# A helical minibinder against an N-acetyltransferase domain

The target was an N-acetyltransferase domain-containing protein, possibly a single domain of it. Its site comprised a long loop near the N-terminus, neighbouring strands and a short second loop.

Target sequence: MITNLHWTIPPILQGIHVTLEPLQREHGQELLAAASDGELWNLWYTTVPGPETVRGYIAKAMQDREAGTAMPFLVRNAAGDPVGSTRFFRMDPLIPSLELGYTWYSQRVQRTALNTEAKRLLLGHAFDAMGCSVVELRTHVFNQRSRRAIERLGANFDGVLRRQMRMADGHLRDTAVYSILDNEWPTIRRHLDFKLEHGVAP

Starting binder, 85 residues: GRLEREFEELERMRRNADRELKQITKNFAAELDDFFARAGGGAEATDELIQILEIYGAQFAAIARQYRRLRRLRRRLEREAAEAS

The predicted pose of the binder on its target:
Amino acid sequence: MITNLHWTIPPILQGIHVTLEPLQREHGQELLAAASDGELWNLWYTTVPGPETVRGYIAKAMQDREAGTAMPFLVRNAAGDPVGSTRFFRMDPLIPSLELGYTWYSQRVQRTALNTEAKRLLLGHAFDAMGCSVVELRTHVFNQRSRRAIERLGANFDGVLRRQMRMADGHLRDTAVYSILDNEWPTIRRHLDFKLEHGVAP
Amino acid sequence: GRLEREFEELERMRRNADRELKQITKNFAAELDDFFARAGGGAEATDELIQILEIYGAQFAAIARQYRRLRRLRRRLEREAAEAS
């Protein structure tokens, strides 16, 4: 039985640089527009949707939302342009916990205040509204950019899960696992707010 | 030109906001219908209804902020168009 409805009703999270909206079935062209900036679907270690995969990508995301295990988001910049996607998933309201991932951004907004604000809004919702005790972040062990970004948040390195999943091209992925605990969030929030107030690059 | 493209993009953004507003309204109505079909009286049902109202209230407030942003952008583009003429 779920008594906190933030676990079933997805939010709209709006800041100065970014808006995070629940992903809808009709967002296929928006996802493709965002992914086409840098042709992100060509990266071997990521699952960014491309022209031939976007329909299935959305269908799976909607299925997982219906099951109560994920909340996928479309990411828009201040102008309202679609610039990426991110997701709460592996949601477990009994712990309570979730993973923050499936995160990718158009090339033009990578390493900007948008990235920092998106994390601020998402972590704030997970900890302050949903009441999570822990938020996990996972990435391919060789995705050094993602690992450094997660570490800069102040997340704890928990370890590497070997052969954790098979990727679309068939290779077996080792997965670096990180976590943020609820008692760490107030300090991480202050850190992120400082970056946003002083224009510090992510 | 460039300004004409920016006005066209603004209209697309407005249509996207309209679609999101319609979707939020539909979801809210469905949530209320489900609540009234199954909830009893009492404090726990009242607490659930309050949560529904607060969550969707926040979503409507977020959409209102999007429309204010769109209004501000339109005013800026109209000013730029006047200066370019």

Binder helix 1 lay across the strands and the short loop around target Ala79, reaching as far as Ile9 and Ile12 in the target's long loop. Helix 2 followed that long loop from target Thr3 to Ile16. A script chose the substitutions, making each on the running best. The structures and all effects on binding were a prediction model's informed guesses, not measurements.

## Helix 2 along the N-terminal loop

The first candidate carried Q51F. Binder Gln51 hydrogen-bonded to the backbone of target Thr3 and Leu5 and rested against Leu5. According to the model, Q51F likely diminished binding. No reliable pose emerged, but a phenyl ring cannot make those hydrogen bonds, which may explain the loss.

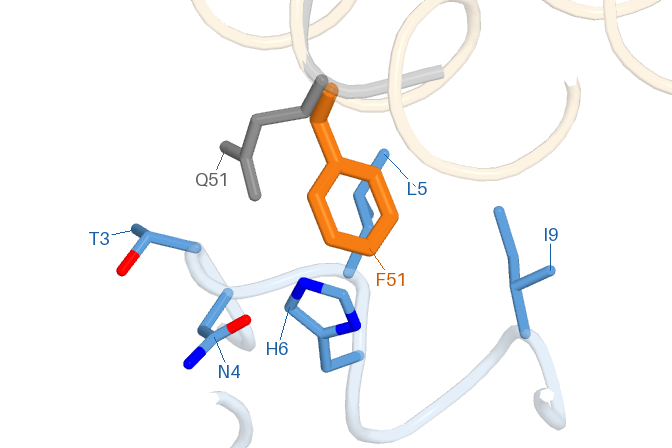
Q51F laid onto the earlier pose, with the old side chain gray, the new one orange and target Thr3, Leu5 and His6 blue. In every panel, a dashed line is a polar contact in that particular model; only those that persist from model to model count as bonds in the text.

Q51N shortened the same backbone-binding side chain by one methylene. The complex was predicted to be looser than with the running best. The binder could not be placed with confidence. Since the amide was retained, reach probably mattered as well as chemistry.

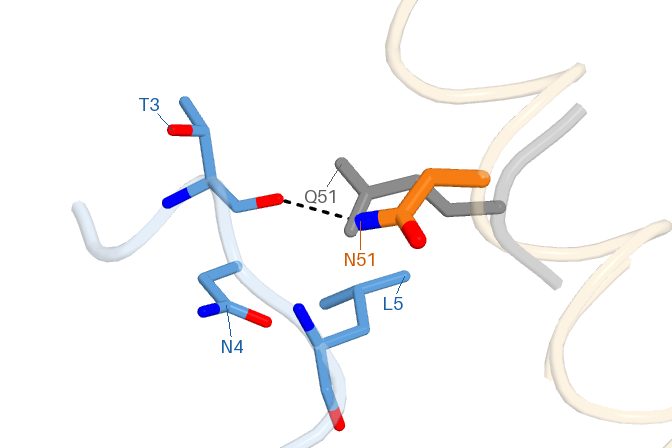
Q51N beside target Thr3, Asn4 and Leu5.

Q51H exchanged that amide for an imidazole. Carrying it, the binder was expected to attach less firmly. The pose was again uncertain. Histidine can donate and accept hydrogen bonds, but its ring presumably could not match glutamine's geometry.

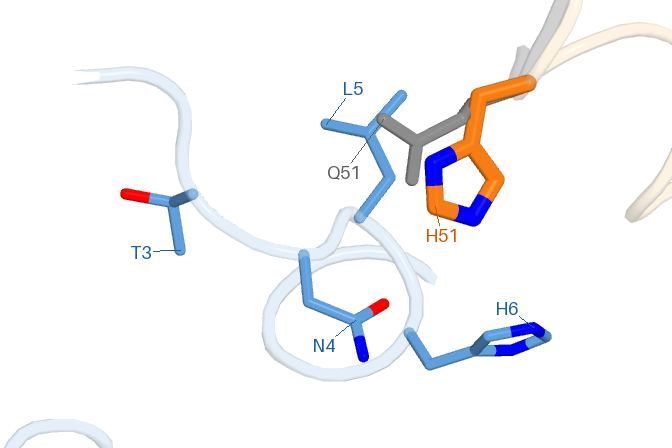
Q51H with target residues Thr3 through His6.

One turn along, I55Q replaced an isoleucine nestled among target Leu5, His6 and Ile9. The model suggested that this weakened binding. It gave no dependable pose, though an amide would plausibly lose water in this largely nonpolar patch and gain little in return.

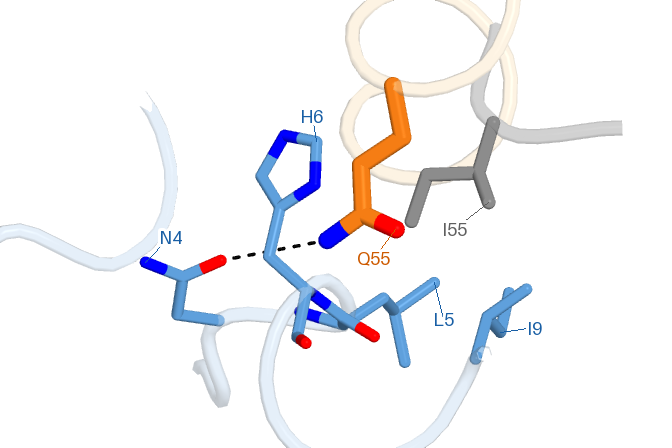
I55Q among target Leu5, His6 and Ile9.

Q66Y put an aromatic ring where glutamine only grazed target Ile12, Gln14, Thr19 and Glu21. The modelled complex was looser than with the starting design, which remained the running best. With no trustworthy pose, crowding by the ring was only a guess.

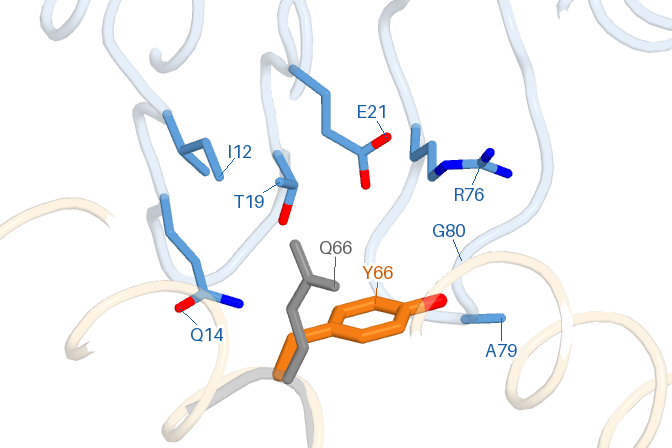
Q66Y laid onto the earlier pose, near target Ile12, Gln14, Thr19 and Glu21.

## Helix 1 over the strands and short loop

N16H changed an asparagine that lay at the very edge of contact with target Glu30 and Arg76. With this substitution the binder was predicted to attach more firmly, and it became the running best. Binder His16 hydrogen-bonded to target Thr19 and lay against Thr19, Arg76, Ala79 and Gly80. Binder Met13, Glu20 and Arg69 also gained packing on target Ala78, Thr19 and Ile16, respectively, while binder Gln59 lost its hydrogen bond to the backbone of target Pro10. The ring seemed to bridge strand and loop in a way the smaller asparagine could not.

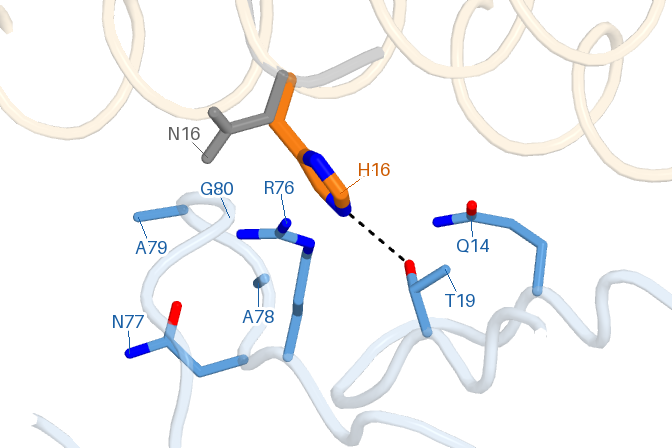
N16H, with the old binder laid onto the new pose, near target Thr19, Arg76, Ala79 and Gly80.

R12I replaced an arginine that had paired with target Asp81 at the start but now only brushed Ala79. By the model's account, R12I likely reduced binding. Isoleucine found no steady partner, binder His16 lost its hold on target Thr19, and binder Met13 left target Ala78. The arginine may have helped seat this part of the helix.

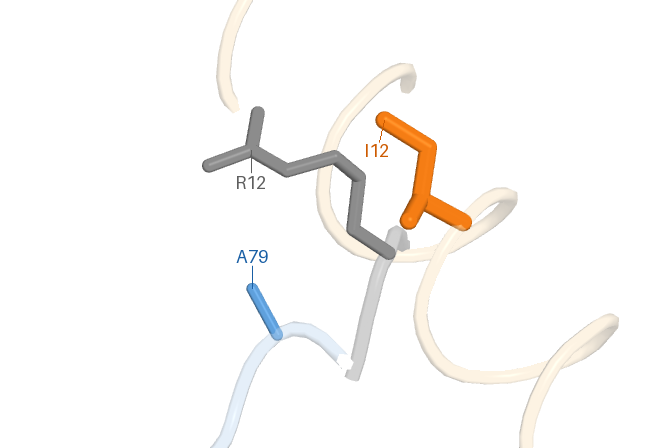
R12I near target Ala79.

E20D shortened a glutamate that leaned on target Thr19 and sat close to the like charge of target Glu21. The computed complex was looser than with the running best. Aspartate stayed near Glu21 but lost the packing, and binder His16 lost its contacts with target Thr19 and Ala79. The substitution apparently kept the repulsion while giving up the useful part of the side chain.

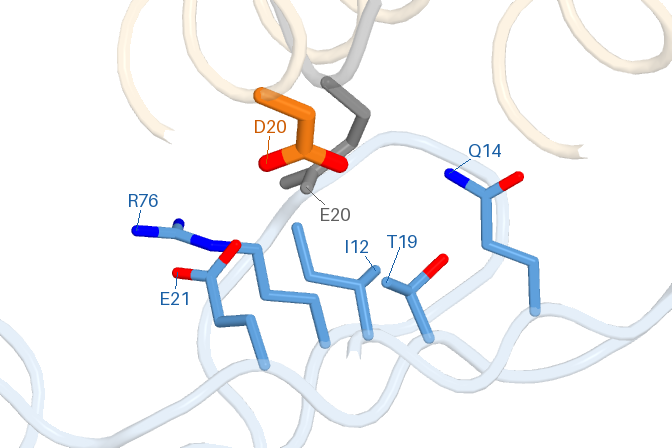
E20D near target Thr19, Glu21 and Arg76.

## Polar side chains on both helices

Q59W introduced an indole where glutamine skimmed target Pro10, Pro11 and Ile12. Bearing it, the binder was expected to attach far less firmly. No convincing pose was found. Perhaps this proline-stiffened stretch of loop could not make room for so large a ring.

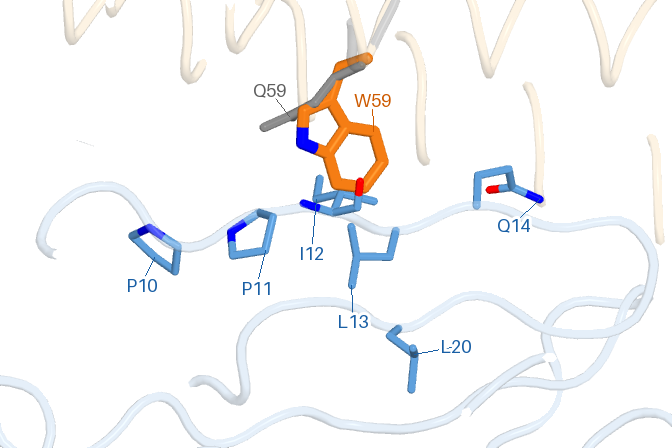
Q59W laid onto the earlier pose, beside target Pro10, Pro11 and Ile12.

R19M removed the charge from a side chain that lay against target Arg76, itself positive. The model indicated little or no effect on binding, and the substitution was not kept. Methionine made no lasting contact, while binder Arg12 regained its salt bridge to target Asp81. Better electrostatics and lost packing may have cancelled out.

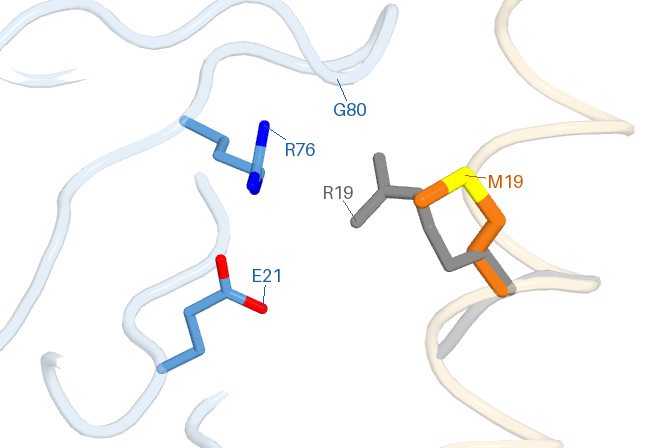
R19M near target Glu21, Arg76 and Gly80.

R12M put a long, neutral chain in place of the arginine next to target Ala79. The resulting complex was predicted to be looser than with the running best. Methionine did not settle on the target, and binder Met13 again lost target Ala78. Length and flexibility seemed insufficient without the charged group.

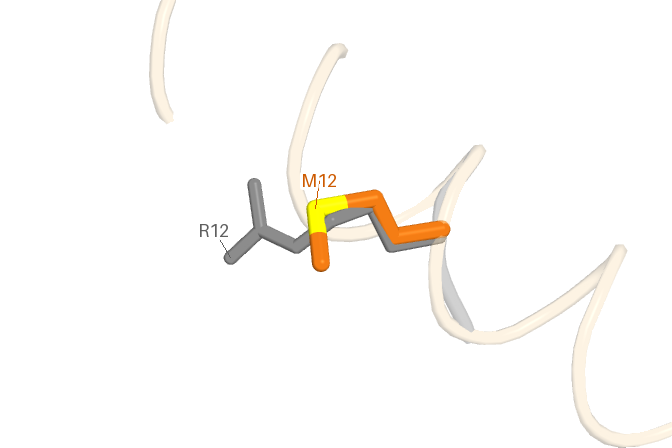
R12M, with the old binder laid onto the new pose and no target residue close enough to draw.

R69W replaced the helix 2 arginine that rested on target Ile16. With tryptophan there, the modelled binder attached much less firmly. Its placement was too uncertain to show why, although a rigid indole is a poor stand-in for a flexible, charged chain.

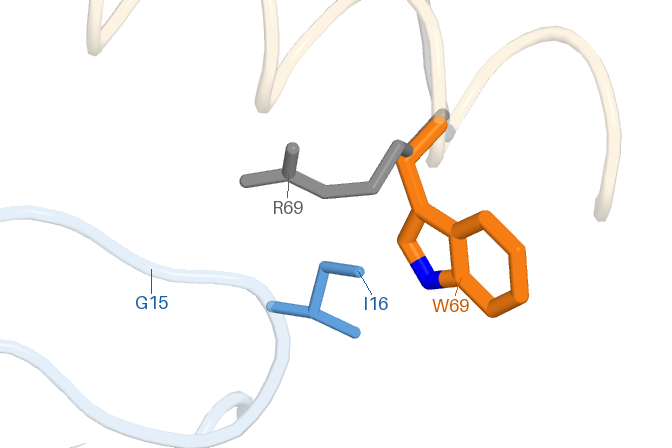
R69W laid onto the earlier pose, beside target Gly15 and Ile16.

R12V exchanged the arginine bordering target Ala79 for a small branched residue. In the model, R12V likely diminished binding. Valine had no stable contact and the pose shifted. Binder Gln59 recovered its hydrogen bond to target Pro10, but binder Met13 and His16 came away from target Ala78 and Thr19. All three nonpolar replacements had fared worse, suggesting that attraction to target Asp81 mattered even without a steady salt bridge.

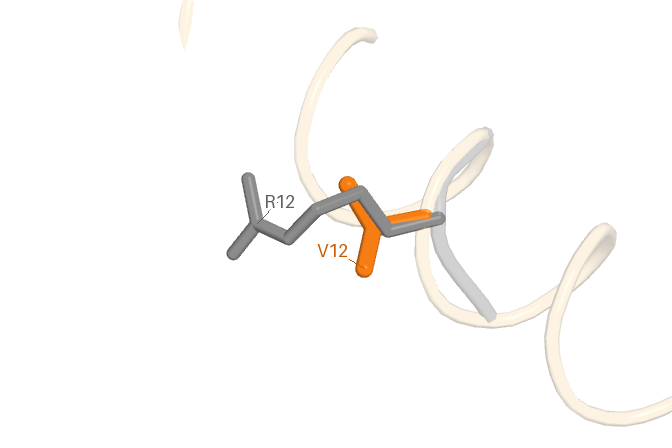
R12V, with the old binder laid onto the new pose and no target residue within drawing range.

Q23I placed a β-branched hydrophobe where glutamine scarcely reached target Ile12. The predicted complex was looser than with the running best. Isoleucine merely grazed target Gln24, and binder Met13, His16 and Glu20 lost packing on target Ala78, Ala79 and Thr19, respectively. Its shape seemed to unsettle the helix without adding a useful contact.

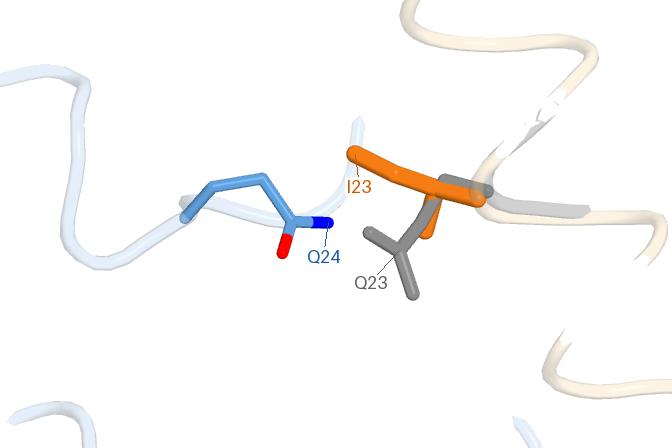
Q23I, with the old binder laid onto the new pose, near target Gln24.

Q51Y substituted a phenol for the amide that held the backbone of target Thr3 and Leu5. Carrying Q51Y, the binder was predicted to attach far less firmly. As with the other replacements here, no reliable pose resulted. A hydroxyl on a bulky ring presumably could not reproduce glutamine's hydrogen bonds.

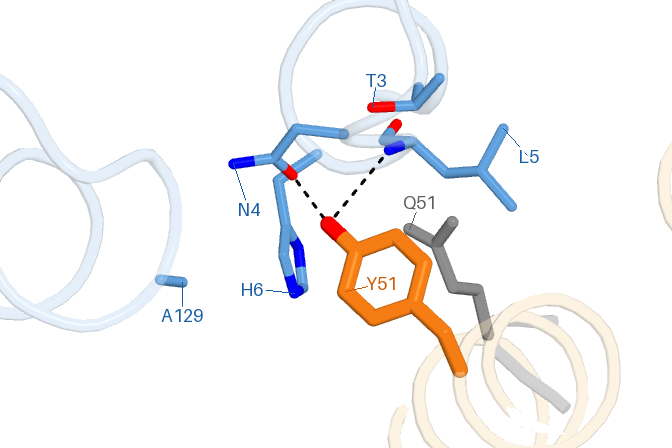
Q51Y beside target Thr3, Asn4, Leu5 and His6.

## The target-facing side of helix 1

Q23L put leucine in place of the glutamine at the fringe of target Ile12. The model pointed to greatly enhanced binding, and Q23L joined N16H in the running best. Leucine packed against target Ile12 and Glu21. Binder Arg12 now lay on target Ala79 and paired with target Asp81, binder Gln59 met target Ile12, and binder Arg19 no longer sat close to the charge of target Arg76. Given the result with isoleucine, hydrophobicity alone was not the explanation. Branching one carbon farther out probably let leucine fit this surface.

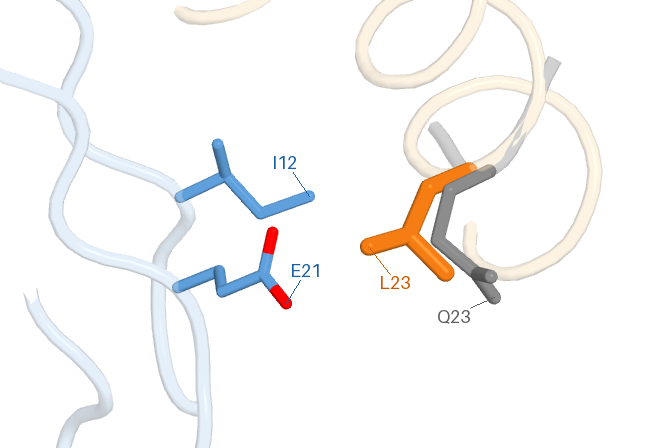
Q23L against target Ile12 and Glu21.

E20V removed the carboxylate near target Glu21, replacing a side chain that also rested on target Thr19. The complex was computed to be tighter than with the running best, and the substitution was carried forward. Valine touched target Ile12, Gln14 and Thr19 only lightly. However, binder His16 gained packing on target Ala78, and binder Arg19 formed a salt bridge with target Glu21, though it was again close to target Arg76. Taken with E20D, this suggested that the benefit came mainly from losing the negative charge.

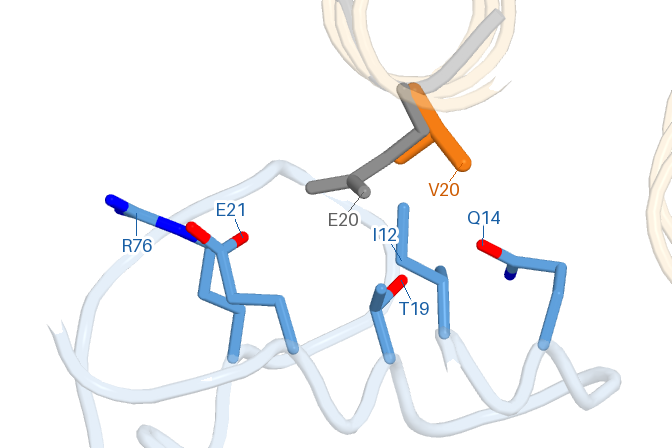
E20V near target Ile12, Gln14, Thr19 and Glu21.

M13R introduced a charge where methionine lay across target Ala78 and Ala79. The binder was expected to attach about as firmly as before, so methionine stayed. Arginine covered the same alanines, its aliphatic stem probably doing the methionine's job.

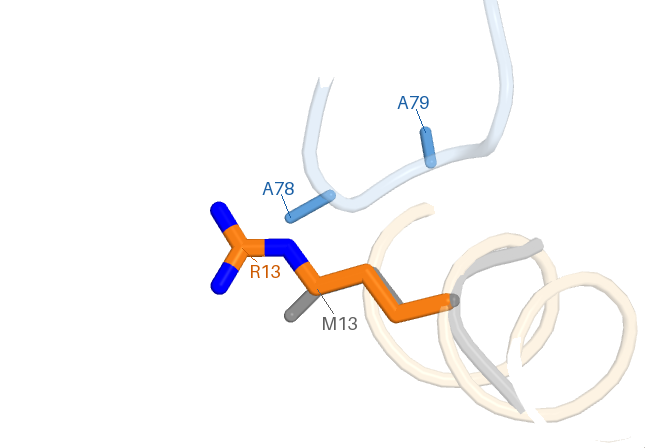
M13R beside target Ala78 and Ala79.

## The interface as a whole

The best design of the series carried N16H, E20V and Q23L. It was predicted to bind far better than the start, with a confidently modelled interface.

Final binder: GRLEREFEELERMRRHADRVLKLITKNFAAELDDFFARAGGGAEATDELIQILEIYGAQFAAIARQYRRLRRLRRRLEREAAEAS

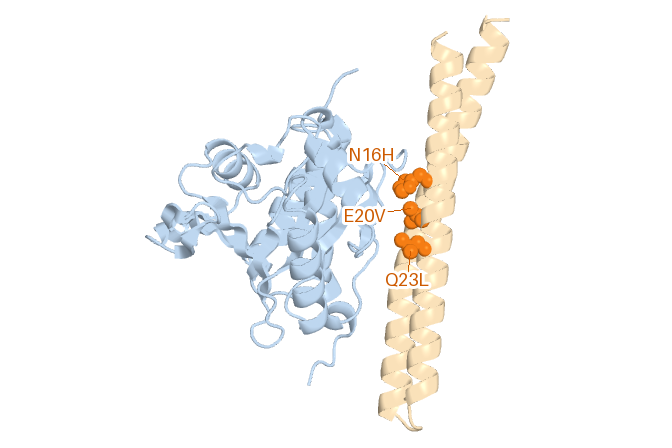
The final complex, with the target pale blue, the binder pale orange and the N16H, E20V and Q23L side chains as orange spheres.

Along the target's N-terminal loop, the predictions favored glutamine at binder position 51, hydrogen-bonding to the backbone of target Thr3 and Leu5, and a nonpolar residue at 55 against target Leu5, His6 and Ile9. Binder Ile24, Ile52 and Tyr56 added packing on this loop but were never varied. Elsewhere on helix 2, the flexible polar chains of Gln59, Gln66 and Arg69 were preferred to the large aromatics tried.

On helix 1, the predictions favored histidine at 16 to span target Thr19 and the short loop, leucine at 23 against target Ile12, and an uncharged valine at 20 near target Glu21. They also favored arginine at 12, within reach of target Asp81, whereas binder positions 13 and 19 each tolerated either methionine or arginine when tested. The things to avoid on the binder were an acid at 20, isoleucine at 23, a nonpolar residue at 12, an amide at 55, and bulky rings at 51, 59, 66 or 69.